Designing a minibinder against a YwqK family antitoxin from Fusobacterium

The target is a toxin-antitoxin system YwqK family antitoxin from Fusobacterium, and its sequence is: MKKLLLGLFLISSVLTFTAERVVKMENAYVDDKGIVYVIGEKTPFTGIVENYKVPPISEGDSVLEGKIPFKNGVIEGSSKLYYPSGKLASVATFKNGKVEGVQKDYYENGKIKREISHKNGLVDGVSKLYYPNGKVQNETTHRKGVPDGTSKTYYENGKLLVEVTYKNGVEDGINVIYYENGNIEYEKNVTDNGMTIYEKRYHSSGKLDFEATYKNRKLDGAVKKYGENGEVIQELIYKNGVRVK
The binder is a 69-residue minibinder, and its starting sequence is: MSKDKLSPLDYIVASPSLFEEEDEEQKEAKKEYKELKKAGKLNSATIKKYARILPFSPTSNKIYKEMKK

Backbone model:
């Protein structure tokens, strides 16, 4: 019976645990192929680079400080950025130098600010922005780095404000703006690869108020104003962006 | 990384207009949106403001306002 084998297994497990090597950003450099080294060393770095300064995204924001993991000089593992207060600002996972999975960003008060889904270094899947009160501000479906599917913006009370449909990074189909009461305020239908647009405006009651058509990015067809009973009360005719009636 | 384009307004501001041209209100709103976003000052009120300006057609918007009067 074999305590020796158990001992070897336990020893092997302990022996595979090595201290993470940690170096400051000032002692590391990146070569022209993007590989990270420690100054004075010829082997690509494996370990954590700390004190990694990240310029602020917004001019009024603090410089963030990162702890960035590398394997053979390439970003690999969980990268974390911190506010000067020491509060967590961002977490992202890298595989073979490319961001993978959900990046999470936080307000300095610890509430979620953004969730950004990635596949193979590209935004892919659902990404969300949050108001400081924790409610969803925006959610957008992406595929291979571009919007594809729906994008929604919400009022701070959680009601839908804007909905846009994308296909392969361009507006395609119905796009809507809502009144706070939930009725449609404005609708455009983008067709023919953006070359034909049908536009409608509504009263807050939900009744049609106005409509127009564009062809080749110019007004083309009838521009109509509606009365309270759904009757056309004024009509203008356009051709190729020029009023003809 | 393209993490700065996550909302419909972000894409509208960054994209060519779907309409023939922009009016001065939309040009100013795009400028203001970009500055507020860069400064980290977009909030519920500013998002509501620009959502009612930037997606609309400027050409038909002028006609609509004239017909309403």
């Amino acid at each position: 019976m074999k305590k020796l084998l158990l001992g070897l297994f336990l020893i092997s497990s302990v022996l595979t645990f090595t201290a993470e090597r940690v170096v400051k950003m000032e002692n590391a450099y990146v070569d022209d192929k993007g590989i990270v080294y420690v100054i004075g060393e010829k082997t690509p770095f494996t370990g954590i680079v700390e004190n990694y300064k990240v310029p602020p995204i917004s001019e009024g924001d603090s410089v963030l400080e990162g702890k960035i993991p590398f394997k053979n000089g390439v970003i690999e593992g969980s990268s974390k950025l911190y506010y000067p207060s020491g509060k967590l600002a961002s977490v992202a996972t890298f595989k073979n130098g490319k961001v993978e999975g959900v990046q999470k960003d936080y307000y300095e008060n610890g509430k979620i600010k953004r969730e950004i889904s990635h596949k193979n270094g590209l935004v892919d899947g659902v990404s969300k922005l949050y108001y400081p009160n924790g409610k969803v501000q925006n959610e957008t479906t992406h595929r291979k780095g571009v919007p594809d599917g729906t994008s929604k913006t919400y009022y701070e009370n959680g009601k839908l404000l804007v909905e846009v449909t994308y296909k392969n990074g361009v507006e395609d189909g119905i796009n809507v703006i809502y009144y706070e009461n939930g009725n449609i305020e404005y609708e455009k239908n983008v067709t023919d690869n953006g070359m034909t647009i049908y536009e409608k405006r509504y009263h807050s009651s939900g009744k049609l108020d106005f409509e127009a058509t564009y062809k080749n990015r110019k007004l083309d067809g009838a521009v109509k104003k509606y009365g309270e009973n759904g009757e056309v009360i004024q009509e203008l005719i356009y051709k190729n962006g020029v009023r003809v009636k | 990384m393209s993490k700065d384009k996550l909302s419909p307004l972000d894409y509208i501001v960054a994209s060519p207009s779907l309409f023939e041209e922009e009016d001065e209100e939309q040009k100013e709103a795009k400028k203001e949106y970009k500055e507020l976003k860069k400064a980290g000052k977009l909030n519920s009120a500013t998002i509501k403001k620009y959502a009612r300006i930037l997606p609309f057609s400027p050409t038909s918007n002028k006609i609509y306002k004239e017909m309403k009067k």

Every structure and every effect described here is computed, taken from how a model judges the interface, and no experiment has confirmed any of it.

Problem: The first variant combines isoleucine 47 to leucine, arginine 52 to phenylalanine and methionine 67 to glutamate. In the starting design, Ile47 packs against target Gln137, Arg52 forms a salt bridge with target Glu185, and Met67 nestles among target Phe210, Val223, Lys225, Gln234 and Leu236. Do the swaps help?

Solution: The predicted effect is strongly negative, so the starting design remains the working design. The model finds no dependable placement for the new side chains. A likely contributor is Glu67, which brings a charge to a largely greasy patch, though the three swaps cannot be separated.

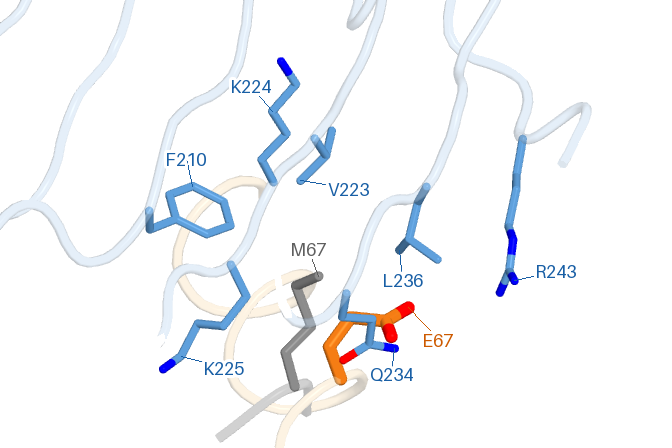
Close-up of methionine 67 to glutamate, laid onto the earlier design's pose, with the old side chain gray, the new one orange and target residues Phe210, Val223, Lys225, Gln234 and Leu236 among those in blue. Dashes in these pictures mark polar contacts in a single prediction; the text counts only contacts that most of the models share.

Problem: Next come leucine 18 to methionine, phenylalanine 19 to valine and alanine 51 to lysine. Leu18 packs on target Glu171 and Ile197, Phe19 on target Ile197 and Tyr214, and Ala51 on target Leu161. What follows?

Solution: The predicted effect is neutral, and the working design stays. The binder shifts on the target. Met18 makes only loose contact, Val19 now rests on target Arg217, and Lys51 gains a salt bridge with target Glu185. Perhaps the new charge pair offsets the thinner packing.

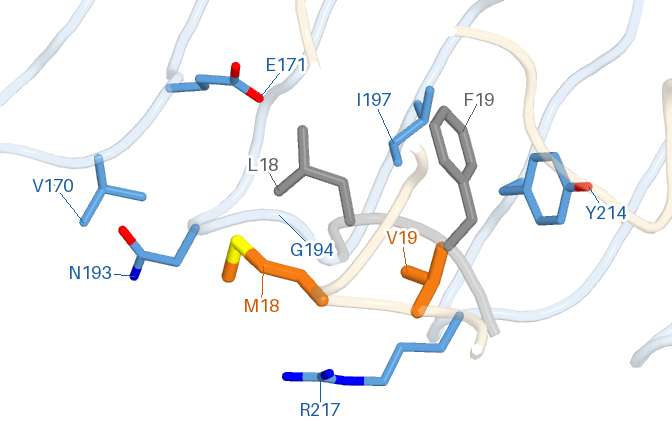
Close-up of leucine 18 to methionine and phenylalanine 19 to valine, with target residues including Glu171, Gly194, Ile197, Tyr214 and Arg217.

Problem: Consider lysine 38 to threonine, phenylalanine 56 to isoleucine and threonine 59 to tryptophan. Lys38 makes a backbone hydrogen bond to target Ser58, Phe56 packs on target Ile177, Tyr186 and Arg201, and Thr59 touches target Leu219. Is this an improvement?

Solution: No, this variant is expected to hurt, and it is set aside. Its pose is too uncertain to read contacts from. Tryptophan may simply be too large for the spot beside target Leu219, but the swaps came together and the cause stays open.

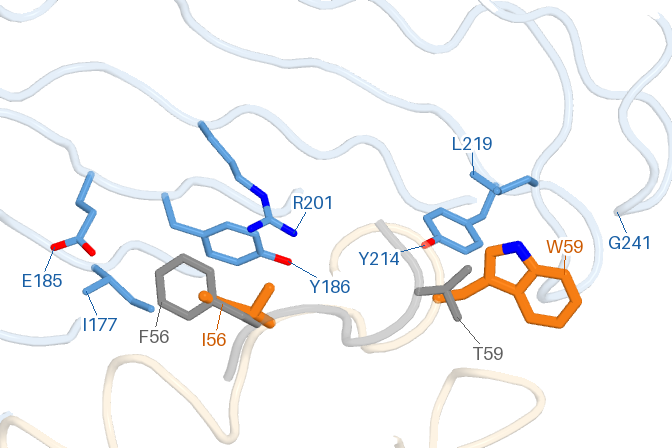
Close-up of phenylalanine 56 to isoleucine and threonine 59 to tryptophan, with target residues including Ile177, Tyr186, Arg201 and Leu219.

Problem: What if phenylalanine 19 becomes isoleucine and serine 57 becomes phenylalanine? Phe19 still packs on target Ile197 and Tyr214 in the working design, while Ser57 packs on and hydrogen-bonds to target Tyr214.

Solution: Little change is predicted, and the variant is not carried forward. Ile19 keeps both contacts and adds target Arg217. Phe57 spreads over target Lys188, Ile197, Glu199 and Tyr214, but the hydrogen bond of Ser57 is gone, as is one from binder Ser60 to target Arg201. Extra packing and lost polar contacts may cancel out.

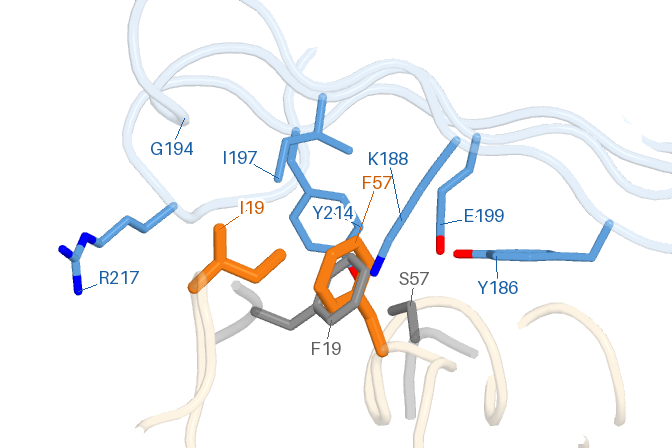
Close-up of serine 57 to phenylalanine and phenylalanine 19 to isoleucine, with target residues including Lys188, Ile197, Glu199, Tyr214 and Arg217.

Problem: The next swaps are glutamate 20 to leucine, alanine 39 to arginine and tyrosine 64 to glutamate. Glu20 pairs backbone to backbone with target Arg217 and packs on target Lys218. Ala39 lies lightly near target Ser58 and Glu59. Tyr64 packs on target Arg201, Asp209, Phe210 and Lys225, with a hydrogen bond to Asp209. Better or worse?

Solution: Worse: the predicted effect is negative, and the working design is unchanged. No reliable pose emerges. Leu20 would remove a negative charge beside target Lys218, which is one possible factor among three swaps.

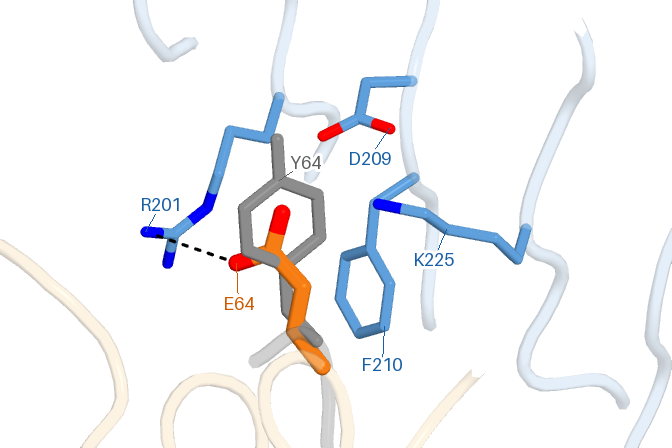
Close-up of tyrosine 64 to glutamate, with target residues Arg201, Asp209, Phe210 and Lys225.

Problem: Now try leucine 6 to isoleucine, alanine 39 to isoleucine and serine 57 to alanine. Leu6 packs on target Ile116 and Leu129 and makes backbone hydrogen bonds to target Asn138 and Thr140. Ala39 and Ser57 are as described above. Does trimming and reshaping pay?

Solution: The variant is expected to hurt and is dropped. Ile6 loses target Ile116 and the bond to Asn138, Ile39 touches no more than alanine did, and Ala57 keeps its packing on target Tyr214 but not the side chain's hydrogen bond. The likely reason is a thinner set of contacts overall.

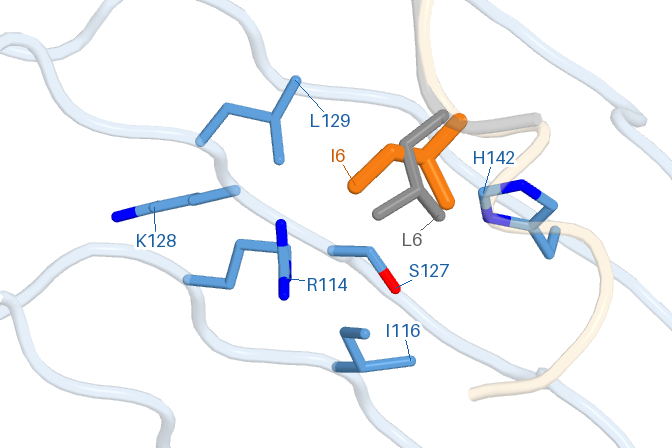
Close-up of leucine 6 to isoleucine, with target residues including Ile116, Leu129 and His142.

Problem: Leucine 18 to isoleucine is paired with tyrosine 64 to proline. Leu18 packs on target Glu171 and Ile197, and Tyr64 sits in the last helix with its contacts to target Arg201, Asp209, Phe210 and Lys225. What should happen?

Solution: A large negative effect is predicted, so the working design stands. The model cannot place the variant with confidence. Proline fits poorly inside helices and also lacks tyrosine's ring and hydroxyl, a probable though unisolated cause.

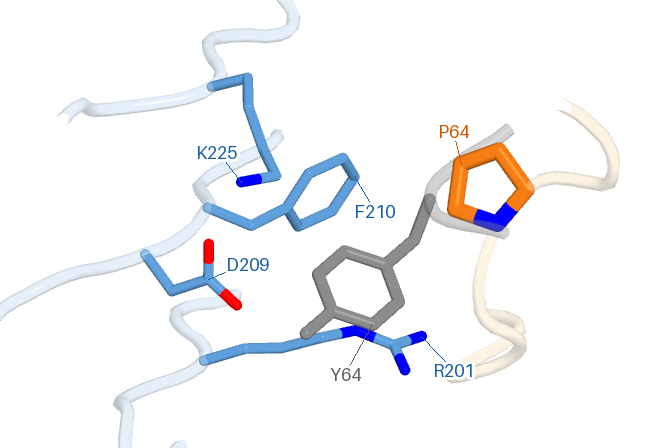
Close-up of tyrosine 64 to proline, laid onto the earlier design's pose, with target residues Arg201, Asp209, Phe210 and Lys225.

Problem: Can more grease help at the edges? The swaps are lysine 38 to valine, threonine 59 to isoleucine and asparagine 61 to isoleucine. Lys38 bonds through its backbone to target Ser58, Thr59 packs on target Leu219, and Asn61 hydrogen-bonds to target Arg201.

Solution: This is expected to hurt, and nothing is carried forward. Val38 actually gains contact with target Ser58 and Glu59, and Ile59 still reaches Leu219. Ile61, however, only grazes target Arg201; it cannot replace the lost hydrogen bond, which may explain part of the drop.

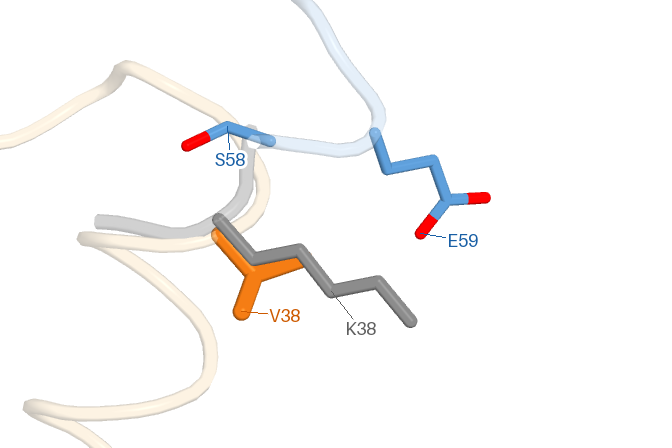
Close-up of lysine 38 to valine, with target residues Ser58 and Glu59.

Problem: Lysine 38 to tyrosine joins arginine 52 to lysine. Lys38 has its backbone bond to target Ser58, and Arg52 has its salt bridge with target Glu185. Does the working design change?

Solution: It does not, since the predicted effect is neutral. Tyr38 makes only slight contact around target Ser58, without the backbone bond. Lys52 keeps the salt bridge with target Glu185 and also packs on target Tyr186, which suggests that a positive charge is what matters there.

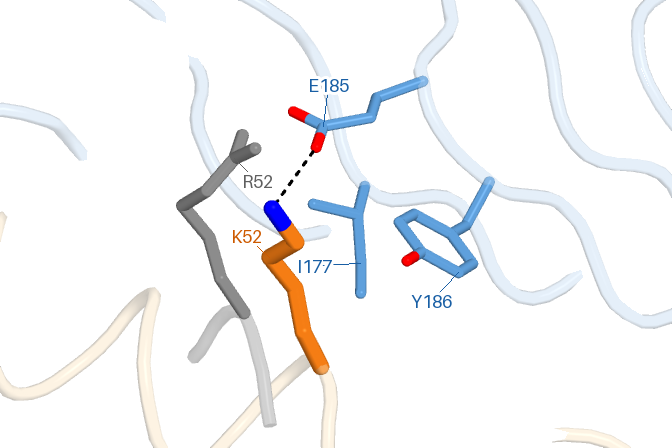
Close-up of arginine 52 to lysine, with target residues Ile177, Glu185 and Tyr186.

Problem: Take lysine 5 to serine, leucine 18 to phenylalanine and threonine 59 to glutamate. Lys5 lies loosely near target His142, Leu18 packs on target Glu171 and Ile197, and Thr59 on target Leu219. Is the trio worthwhile?

Solution: The predicted effect is negative, and the variant is left behind. Phe18 packs well, on target Val190, Gly194 and Ile197, and Ser5 touches nothing steadily. Glu59 still meets target Leu219, but a charge against a greasy residue is a plausible drawback.

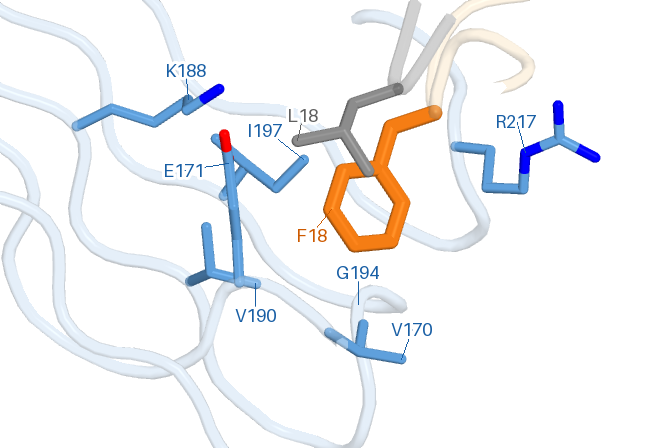
Close-up of leucine 18 to phenylalanine, with target residues including Glu171, Val190, Gly194, Ile197 and Arg217.

Problem: Three more swaps: proline 8 to alanine, glutamate 28 to lysine and phenylalanine 56 to tyrosine. Pro8 packs on target Ser151, Val162 and Val164. Glu28 has no steady contact. Phe56 packs on target Ile177, Tyr186 and Arg201. What is the effect?

Solution: This variant is expected to help, and it becomes the working design. Ala8 packs only on target Val164 but makes backbone hydrogen bonds to target Ser151 and Tyr166. Lys28 still touches nothing. Tyr56 keeps all of phenylalanine's packing and adds a hydrogen bond to target Glu185, a likely contributor.

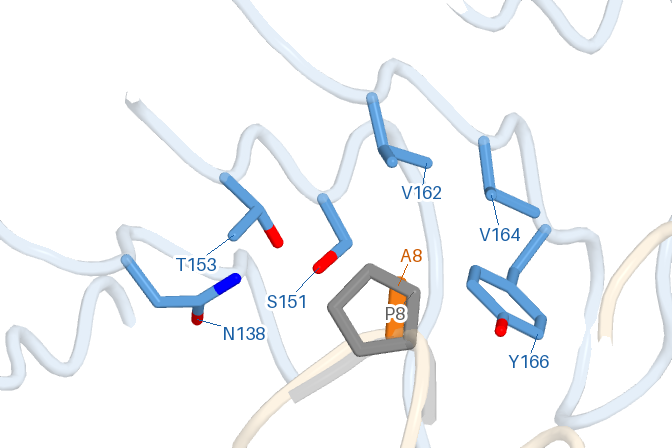
Close-up of proline 8 to alanine, with target residues including Ser151, Val162, Val164 and Tyr166.

Problem: From this new working design, leucine 6 goes to histidine, arginine 52 to leucine and serine 60 to aspartate. Leu6 packs on target Ile116 and Leu129. Arg52 holds target Glu185 by a salt bridge and also contacts target Tyr155. Ser60 hydrogen-bonds to target Glu199, Arg201 and Tyr214. Gain or loss?

Solution: Loss: the predicted effect is negative, and the swaps are not kept. His6 preserves the contacts of Leu6. Leu52 gives up the salt bridge, and Asp60, despite a new one with target Arg201, lies near the like charge of target Glu199. Poorer charge matching is the probable reason.

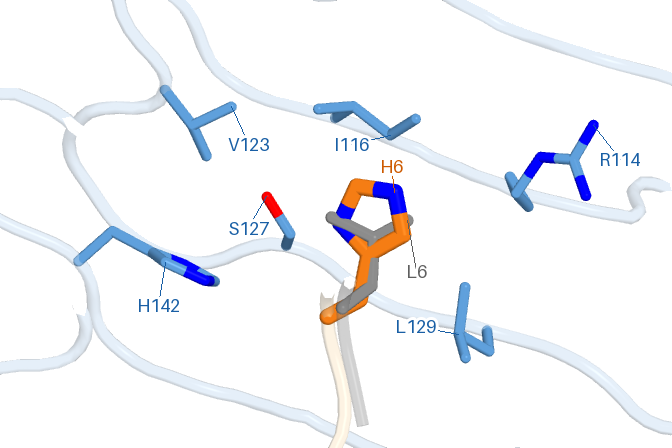
Close-up of leucine 6 to histidine, with target residues including Ile116, Leu129 and His142.

Problem: How does the working design respond to lysine 3 to tyrosine and proline 55 to methionine? Lys3 has no steady contact. Pro55 packs on target Ile177 and makes a backbone hydrogen bond to target Lys188.

Solution: A large positive effect is predicted, and both swaps are carried forward. Tyr3 packs on target Gln103, Ile116 and His118 and hydrogen-bonds to Gln103 and His118. Met55 reaches target Val162 as well as Ile177 and adds a backbone bond to target Tyr186. New contact at both sites probably matters, in shares that cannot be assigned.

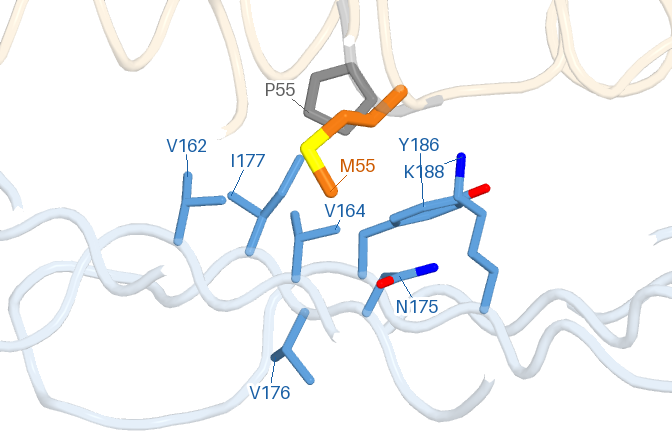
Close-up of proline 55 to methionine, with target residues including Val162, Ile177, Tyr186 and Lys188.

Problem: Next are leucine 6 to glutamate, serine 17 to glutamate and serine 44 to tryptophan. Leu6 packs on target Ile116 and Leu129, Ser17 has a backbone hydrogen bond to target Arg217, and Ser44 packs on target Tyr155 and hydrogen-bonds to target Glu156. Which way does it go?

Solution: Neither way; the predicted effect is neutral, and the working design stays. Glu6 loses target Ile116, and Glu17 has no steady contact. Trp44 covers target Tyr155, Glu156, Leu161 and Glu180, so its broad ring may make up for losses elsewhere.

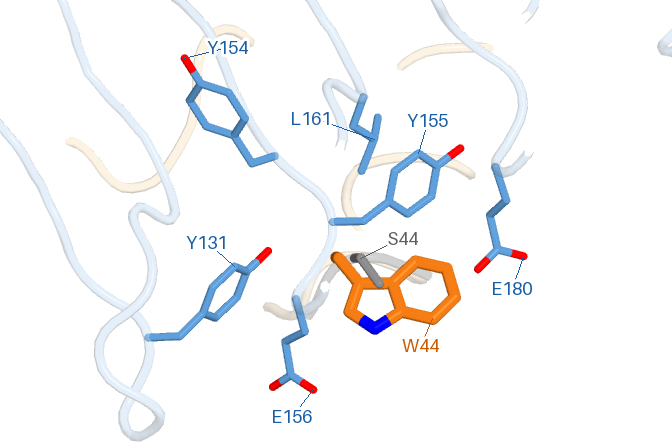
Close-up of serine 44 to tryptophan, with target residues including Tyr155, Glu156, Leu161 and Glu180.

Problem: Suppose tyrosine 56 becomes isoleucine and tyrosine 64 becomes glutamate. Tyr56 packs on target Ile177, Tyr186 and Arg201 and hydrogen-bonds to target Glu185. Tyr64 packs on target Arg201, Asp209, Phe210 and Lys225 and hydrogen-bonds to Asp209. Are both tyrosines needed?

Solution: The pair is predicted to make no real difference, and it is not adopted. Ile56 loses target Arg201 and the hydrogen bond. Glu64 sits near the like charge of target Asp209 but forms a salt bridge with target Lys225, a trade that may roughly balance.

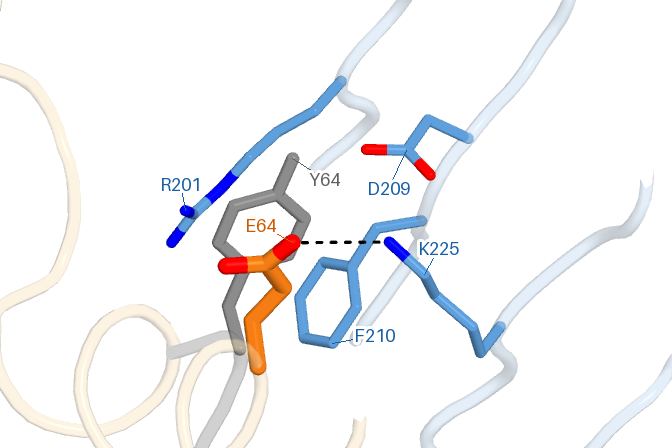
Close-up of tyrosine 64 to glutamate in the later working design, with target residues Arg201, Asp209, Phe210 and Lys225.

Problem: Now tyrosine 3 goes to threonine, serine 44 to tyrosine and methionine 55 to tryptophan. Tyr3 has its contacts with target Gln103, Ile116 and His118, Ser44 those with target Tyr155 and Glu156, and Met55 those with target Val162 and Ile177. What is the result?

Solution: This is expected to hurt badly, and the working design is kept. Thr3 only brushes the target. Tyr44 packs on the same two residues without the hydrogen bond. Trp55 gains target Val164 and a hydrogen bond to target Glu171 but loses Ile177. Threonine's small size, too short to replace Tyr3, is a likely part of the cause.

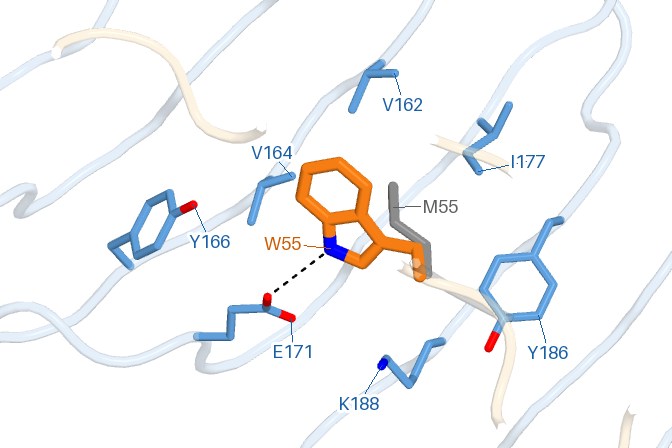
Close-up of methionine 55 to tryptophan, with target residues including Val162, Val164, Glu171, Ile177 and Tyr186.

Problem: Leucine 18 to lysine, lysine 38 to tyrosine and serine 57 to leucine are made together. Leu18 packs on target Glu171 and Ile197, Lys38 on target Ser58. Ser57 packs on and hydrogen-bonds to target Tyr214, with a backbone bond to target Glu199. Does the trade pay off?

Solution: It is expected to help, and this variant becomes the working design. Lys18 has only a backbone hydrogen bond to target Arg217, while binder Phe19 moves onto target Glu171 and Val190. Tyr38 still packs on Ser58. Leu57 keeps its backbone bond and packs on target Lys188, Ile197, Glu199 and Tyr214. That added greasy contact may help, though Phe57 had similar packing in a variant that came out neutral.

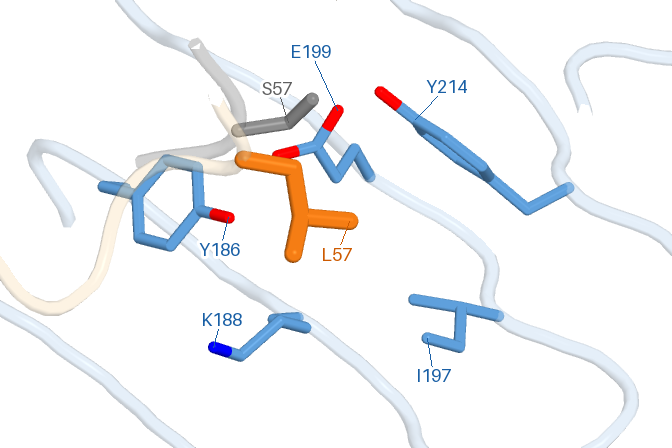
Close-up of serine 57 to leucine, with target residues Tyr186, Lys188, Ile197, Glu199 and Tyr214.

Problem: Finally, phenylalanine 19 goes to methionine, isoleucine 63 to tyrosine and tyrosine 64 to isoleucine. Phe19 packs on target Glu171, Val190 and Ile197, Ile63 on target Tyr238, and Tyr64 on target Arg201, Asp209, Phe210 and Lys225. Can these be exchanged?

Solution: Apparently not, for the predicted effect is strongly negative and the working design stands. Met19 has no steady contact, Tyr63 moves from target Tyr238 to Leu236, and Ile64 loses target Asp209 and Lys225. Isoleucine cannot supply tyrosine's hydrogen bond, one likely factor among several.

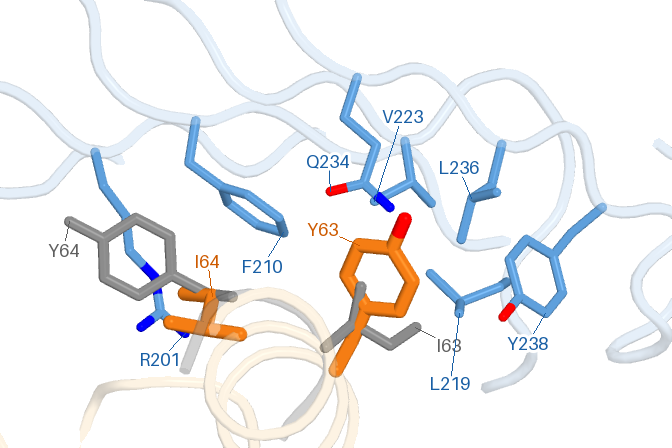
Close-up of tyrosine 64 to isoleucine and isoleucine 63 to tyrosine, with target residues including Arg201, Phe210, Leu236 and Tyr238.

The best design overall is therefore the one with Lys18, Tyr38 and Leu57, built on the earlier gains at positions 3, 8, 28, 55 and 56. It is predicted to be far better than the start, and its sequence is: MSYDKLSALDYIVASPSKFEEEDEEQKKAKKEYKELKYAGKLNSATIKKYARILMYLPTSNKIYKEMKK

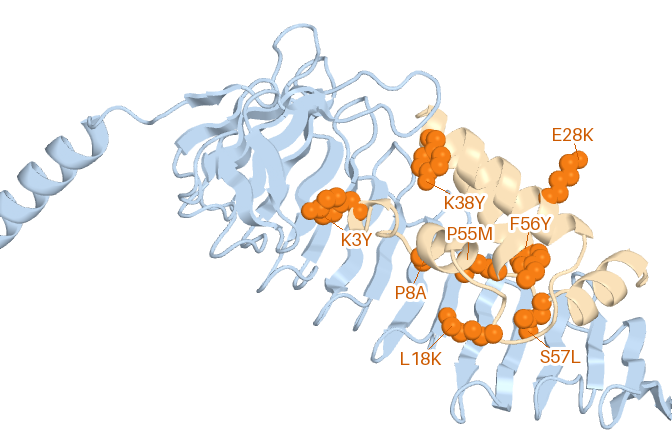
The whole final complex, with the target pale blue, the binder pale orange and the side chains that differ from the start shown as orange spheres.

What does this target want from a binder? The predictions favor a mix of greasy and polar contacts along its strands. At position 3, tyrosine suits target Gln103, Ile116 and His118, and the variant with threonine there fell sharply. At 55, flexible methionine looks better than proline or tryptophan, though it was always tested in company. At 56, tyrosine adds a hydrogen bond to target Glu185, yet isoleucine was tolerated once. At 57, leucine is favored over serine, with less certainty.

Position 52 appears to want a positive charge facing target Glu185: lysine held its ground, while the variants with phenylalanine and leucine lost. Serine at 60 and asparagine at 61 offer polar contacts to target Arg201, and the variants replacing them fared worse. Tyrosine 64 serves target Asp209 and Phe210 well; glutamate there gave mixed results, and proline and isoleucine appeared only in variants that fell badly. Methionine 67 fills a greasy patch around target Phe210 and Leu236.

The things to avoid, as far as grouped swaps can show, are proline within the last helix, a negative charge in the patch at 67, and replacements for threonine 59, since tryptophan, isoleucine and glutamate all came with losses.